Target, 30S ribosomal protein S6e from Halorhabdus: MADFTVAVADPEAGDTYQVEVEGQDANRFVGRELGDEVDGGAVGLDGFTLELTGGSDDAGRPLRADVRGTDLKSILLEGGTGFNPERDGQRKRVTVRGREVSDMVRQLNVRIAEYGDGDVDELLGAE

Starting nanobody (VHH): QVQLVESGGGLVQAGGSLRLSCAASGSISRRYQAGWYRQAPGKQRELVATILSSGTTNYADSVKGRFTISRDNAKNTVYLQMNSLKPEDTAVYYCRHMQVDGGTLRLYWGQGTQVTVSS

Computed backbone of the complex, before any changes:
Amino acid sequence: MADFTVAVADPEAGDTYQVEVEGQDANRFVGRELGDEVDGGAVGLDGFTLELTGGSDDAGRPLRADVRGTDLKSILLEGGTGFNPERDGQRKRVTVRGREVSDMVRQLNVRIAEYGDGDVDELLGAE
Amino acid sequence: QVQLVESGGGLVQAGGSLRLSCAASGSISRRYQAGWYRQAPGKQRELVATILSSGTTNYADSVKGRFTISRDNAKNTVYLQMNSLKPEDTAVYYCRHMQVDGGTLRLYWGQGTQVTVSS
């Protein structure tokens, strides 16, 4: 069964929340790709819409939007997630995961794309 | 951990009433948020009503004026009073709690209770 820690970014407030999802709520993410929208009810934000912006598996390997599928790939990076070059043109081979969410994923990053009714802090019971 | 047990479902004629209860046990946060959701055959689970730790309530448009959510914090129990029931209210009703456990927000679900409204 899929089980995710979802980091929910609220761009208007500048806050981020960590929500554990499993079961039917987690299944709303499986098969989605980076850039897709997901119903906010999956994280307790009924009436909101979320956008998948990133994620990683339990070994910390990131999902990359430019890699298809669910499997690991070794790719040559010039920068971005997982590699900060010390000089222009420097490249490093990095293992990443495809953009499609599967049960191999452990963390997802989302942002609120469309706001529903209510205050996000209050709806999520955040302190 | 939190366990939720729903009760109060059953068969009722259109226009009738039912009261659902959701009893929570385990490590209950004093600031839990709760709600009732329902799922009819072949449909996605949908929001019915929520009640925040502040007591603030919210309702789906389809049930406003007919359903009332309430909570008894001393008993860690959430109720859904359903009046003027319609056949389209037929569904499995689920209780959901949301609270912080170990620094992370977690959603807990009950097993569901069947509500059937006959025409």

The site on the target spans a strand from Tyr17 to Glu20, helical residues Gln24 and Asp25, the stretch from Ala42 to Asp46, and the terminal helix and tail from Glu122 to Glu127. It mixes acidic and hydrophobic side chains. All structures and binding effects here are computed, and nothing has been measured. Numbering runs sequentially along each chain, without an antibody scheme, and residues belong to the binder unless marked as the target's.

The first candidate swaps Leu52 to Ser in CDR2, where the leucine rests against target Glu122. This is expected to reduce affinity. Serine hardly reaches that glutamate, Ser54 loses its hydrogen bond to it, and Arg31 trades its salt bridge with target Glu127 for a hydrogen bond to its backbone. Serine is probably too small to maintain the packing.

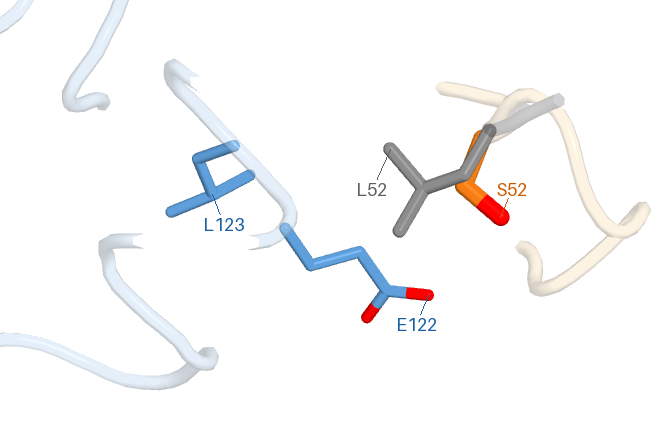
Leu52 to Ser beside target Glu122 and Leu123, with the old side chain gray, the new one orange and target residues blue. The close-ups each come from a single predicted structure, whose polar contacts are dashed; the discussion ignores those that don't recur across predictions.

Next, the same leucine against target Glu122 is swapped differently, Leu52 to Arg. The result is a far poorer predicted binder. No reliable pose emerges to explain why, but nearby acids apparently do not guarantee that a positive charge will fit.

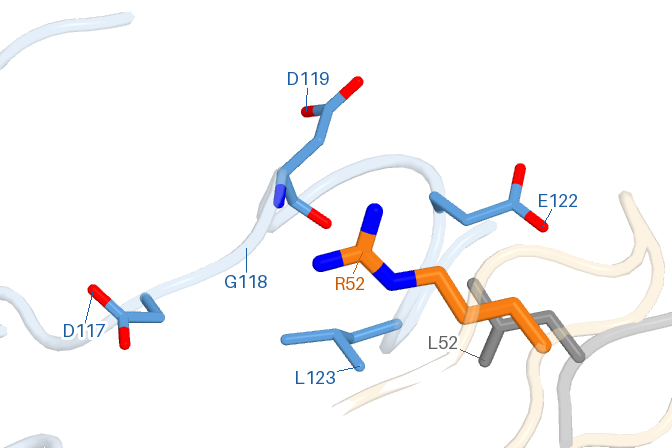
Leu52 to Arg, with target Asp117, Asp119, Glu122 and Leu123.

In CDR3, Arg106 to Glu reverses the charge of a side chain lying against target Glu20. The swap is computed to be strongly unfavorable. The complex cannot be modelled with confidence, though repulsion between two carboxylates is a plausible cause.

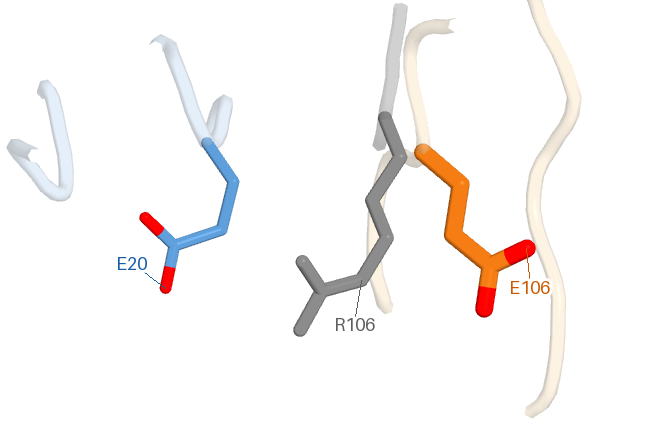
Arg106 to Glu near target Glu20, overlaid on the earlier design's pose.

Leu105 to Ile alters a CDR3 residue that touches target Val19 and Leu124 and pairs, backbone to backbone, with target Gln18 and Glu20. It is expected to enhance affinity greatly, making this the best design so far. Isoleucine keeps those contacts and adds target Tyr17, while Arg31 stops packing against target Glu127. Beta branching likely suits the strand-like backbone and fits the hydrophobic patch better.

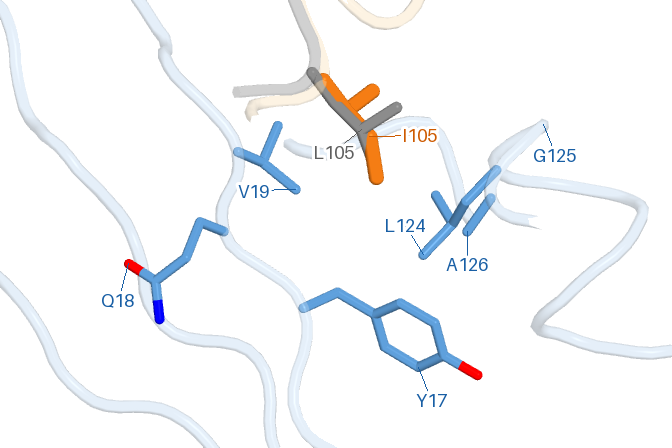
Leu105 to Ile among target Tyr17, Gln18, Val19 and Leu124.

With Ile105 carried forward, Leu52 to Phe puts a ring where leucine meets target Glu122. This candidate is a poorer predicted binder. Phenylalanine additionally reaches target Leu123, but the Gln33 hydrogen bond moves from the backbone of target Glu122 to that of Leu123. Gln33 also leaves target Gly125, and Leu107 leaves target Val43, suggesting that the ring displaces its neighbors.

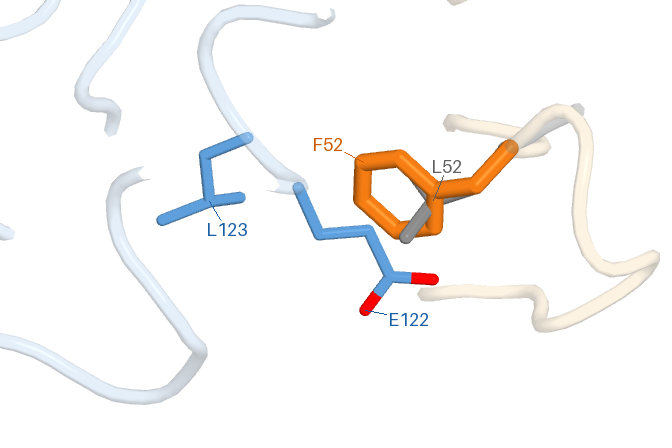
Leu52 to Phe beside target Glu122 and Leu123.

Arg31 to Asn shortens a CDR1 side chain that currently hydrogen bonds to the backbone of target Glu127. Predicted affinity is essentially unchanged, and arginine stays. Asparagine only grazes target Gly125, so this contact with the tail probably contributes little.

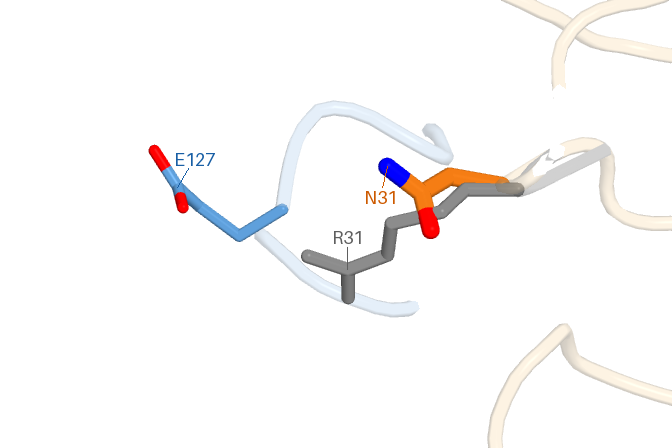
Arg31 to Asn near target Glu127.

Gln33 to Val in CDR1 and Thr104 to Ile in CDR3 come together. The glutamine bonds to the backbone of target Glu122 and touches Gly125, while the threonine lies across target Gln18, Val19 and Glu20. The pair is computed to be favorable and joins Ile105 in the best design so far. Val33 makes only glancing contact, and Ile104 rests on target Gln18 and Glu20. Arg106 gains a salt bridge to target Glu20 and Leu52 reaches target Leu123, although Ser54 loses its bond to target Glu122 and Leu107 its contact with target Val43. The loops may settle better, but neither swap can be credited alone.

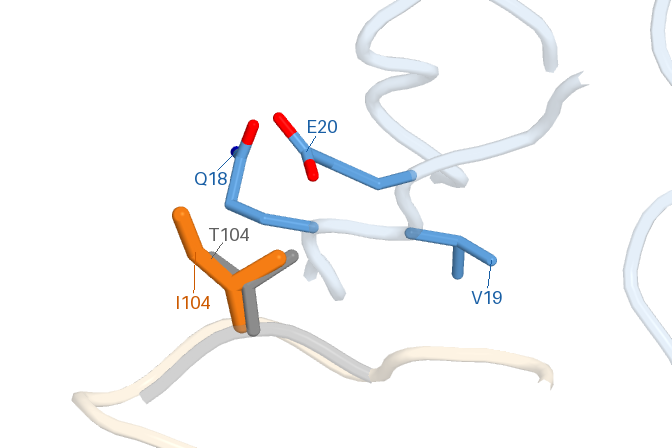
Thr104 to Ile beside target Gln18, Val19 and Glu20.

Leu52 to Tyr replaces the leucine now touching target Glu122 and Leu123. Affinity is expected to fall. Tyrosine keeps both contacts and Ser54 regains its hydrogen bond, yet Arg96 loses its salt bridge to target Asp46. As with phenylalanine, the bulk may disturb the interface elsewhere.

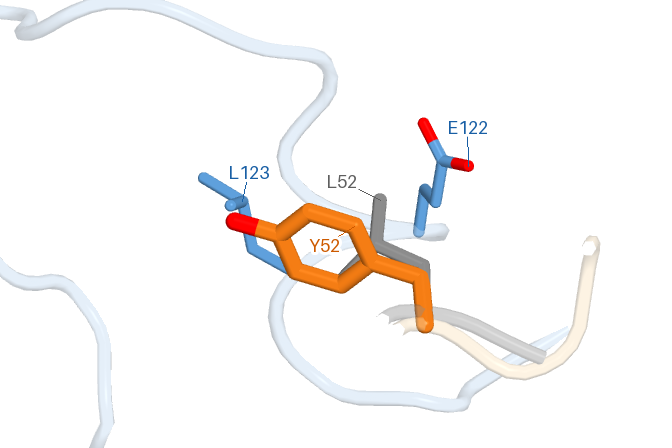
Leu52 to Tyr beside target Glu122 and Leu123.

Asn58 to Lys changes a CDR2 residue with no lasting target contact. The swap is computed to be neutral and is not kept. Lysine reaches target Leu123, but a flexible side chain at the rim probably adds little.

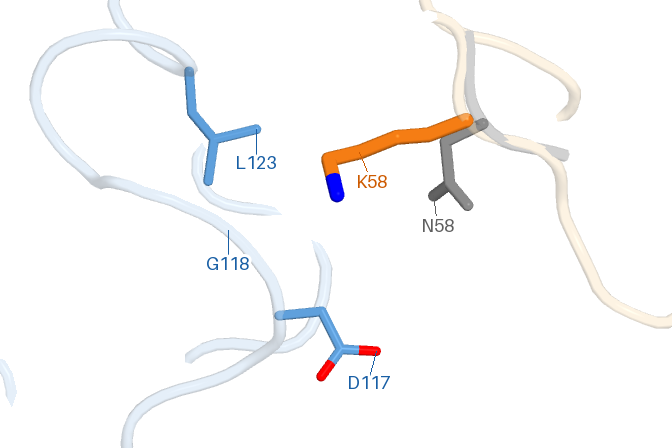
Asn58 to Lys, with target Asp117, Gly118 and Leu123.

Ser29 to Ala in CDR1 is paired with Thr56 to Ser in CDR2, and neither original residue consistently touches the target. Predicted binding stays about level, so the pair is set aside. The new residues also remain off the interface, which likely explains the result, although Ile104 slips from target Glu20.

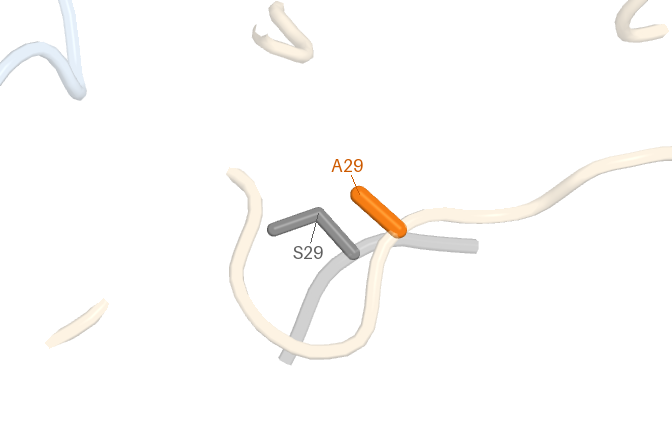
Ser29 to Ala, with no target residue close enough to draw.

Ile105 to Leu restores the starting residue where isoleucine contacts target Tyr17, Val19 and Leu124. This gives a poorer predicted binder. The backbone pairing survives, but the contact with target Tyr17 disappears, Leu52 leaves target Leu123, and Met98 leaves target Leu124. Side-chain shape again appears to be what separates the two isomers.

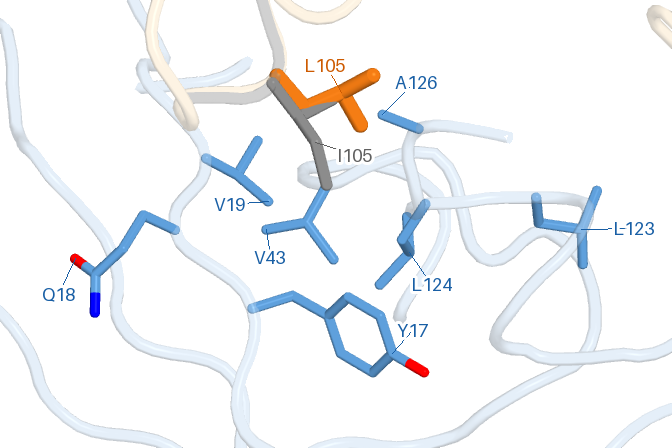
Ile105 to Leu among target Tyr17, Val19, Leu123 and Leu124.

Ile104 to Gln and Arg106 to Asn place amides where isoleucine covers target Gln18 and Glu20 and arginine pairs with that glutamate. Together they are expected to reduce affinity sharply. No dependable pose is found. Losing the positive charge is a likely factor, though the two effects cannot be separated.

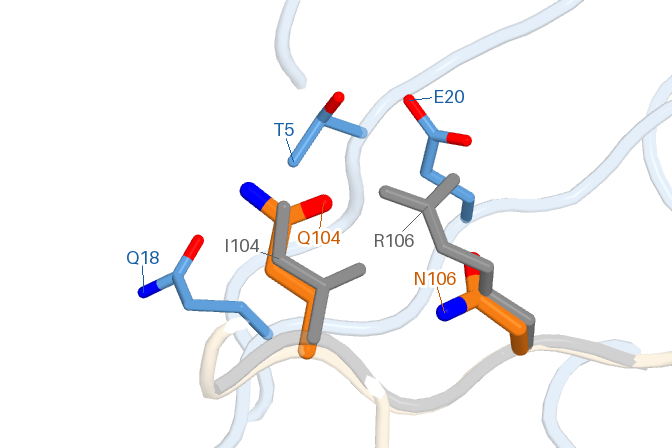
Ile104 to Gln and Arg106 to Asn near target Thr5, Gln18 and Glu20, overlaid on the earlier design's pose.

Leu52 to Tyr returns alongside Arg96 to Glu in CDR3. The leucine touches target Glu122 and Leu123, and the arginine forms a salt bridge with target Asp46. The combination is computed to be highly unfavorable, and its binding geometry is uncertain. Tyrosine alone costs less, which points to charge reversal beside the aspartate as an added penalty.

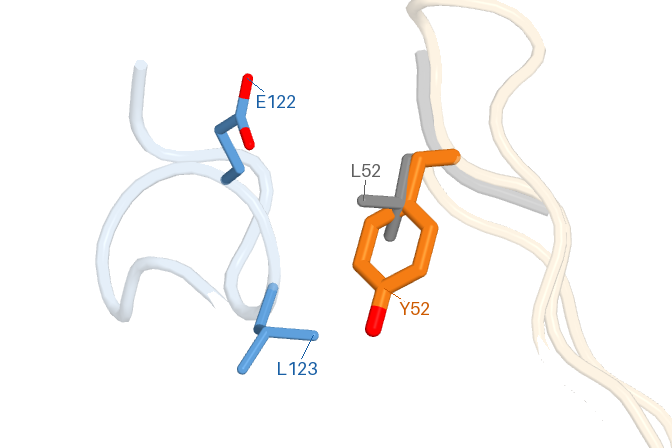
Leu52 to Tyr near target Glu122 and Leu123, overlaid on the earlier design's pose.

Arg106 to Lys exchanges the partner of target Glu20 for another basic residue. It is an equally good predicted binder, more or less, and arginine is retained. Lysine lies against the glutamate and preserves the salt bridge, suggesting that the charge matters more than the group carrying it.

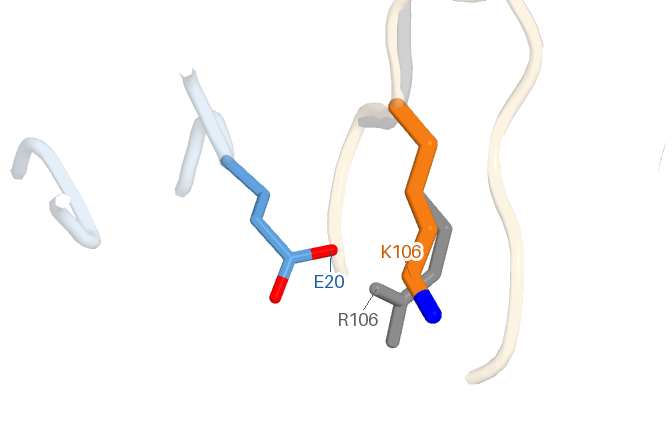
Arg106 to Lys beside target Glu20.

Arg96 to Pro replaces the side chain paired with target Asp46. A large reduction in affinity is expected. The model offers no trustworthy pose, but proline cannot make the salt bridge and may also distort the backbone at the base of CDR3.

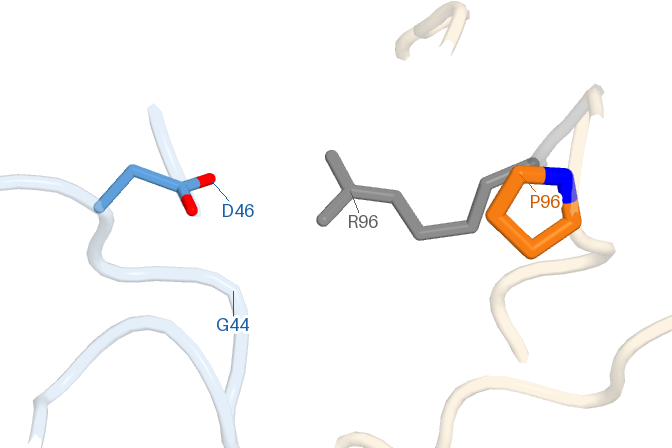
Arg96 to Pro near target Gly44 and Asp46, overlaid on the earlier design's pose.

Arg31 to Leu and Arg106 to Pro replace arginines that now form salt bridges with target Glu127 and Glu20, respectively. This candidate is a much poorer predicted binder, with no well-defined placement. Since position 31 tolerates asparagine in an earlier design, suspicion falls on the proline, which removes a charge and may strain the backbone pairing at Ile105.

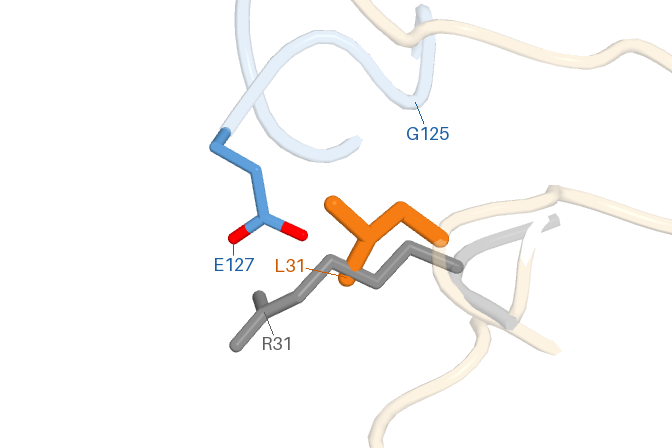
Arg31 to Leu near target Gly125 and Glu127, overlaid on the earlier design's pose.

Arg31 to Phe and Arg106 to Met change the same two partners of target Glu127 and Glu20. The swaps are computed to be strongly unfavorable. Each new side chain still touches its glutamate, without a salt bridge. Ile104 gains target Val19, and Tyr37 no longer packs against target Asp46. Nonpolar contact seems a poor substitute for charge pairing, probably at 106 especially, though neither swap is tested alone.

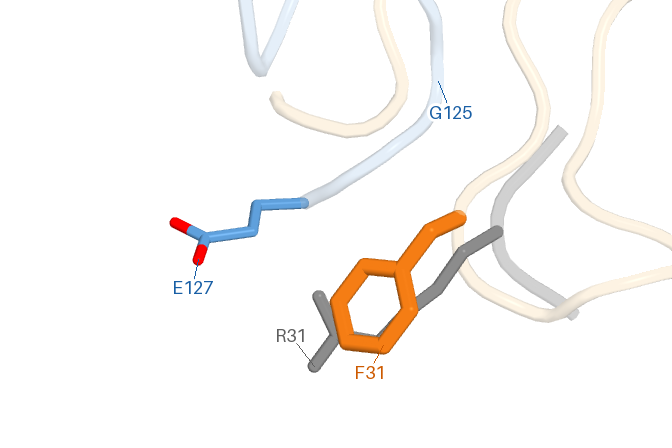
Arg31 to Phe near target Gly125 and Glu127.

The best design overall, a far better predicted binder than the start, carries Gln33 to Val, Thr104 to Ile and Leu105 to Ile: QVQLVESGGGLVQAGGSLRLSCAASGSISRRYVAGWYRQAPGKQRELVATILSSGTTNYADSVKGRFTISRDNAKNTVYLQMNSLKPEDTAVYYCRHMQVDGGIIRLYWGQGTQVTVSS

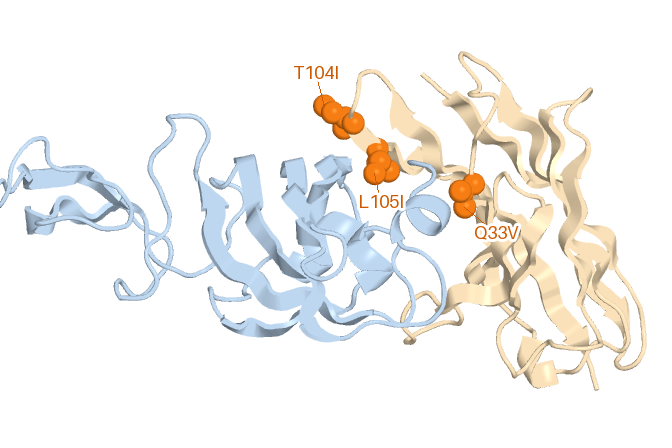
The final complex, with the target pale blue, the binder pale orange and side chains that differ from the start as orange spheres.

The predictions favor a CDR3 that pairs with the target strand through the backbone of residue 105, with isoleucine there reaching target Tyr17, Val19 and Leu124. They also favor two well-placed positive charges: Arg96 facing target Asp46, and arginine or lysine at 106 facing target Glu20. Val33 and Ile104 are favored as a pair, and medium-sized, nonpolar leucine is the best residue tried at 52. Met98 touches target Gly44 and Leu124, framework Tyr37 and Leu47 meet target Asp46, and Arg45 and Trp109 meet target Asp25, though no swap tests these positions.

The swaps tried at 29, 56 and 58, and asparagine at 31, make little predicted difference. The models argue against leucine at 105, against serine, arginine or aromatic rings at 52, and above all against designs that give up the positive charge at 96 or 106.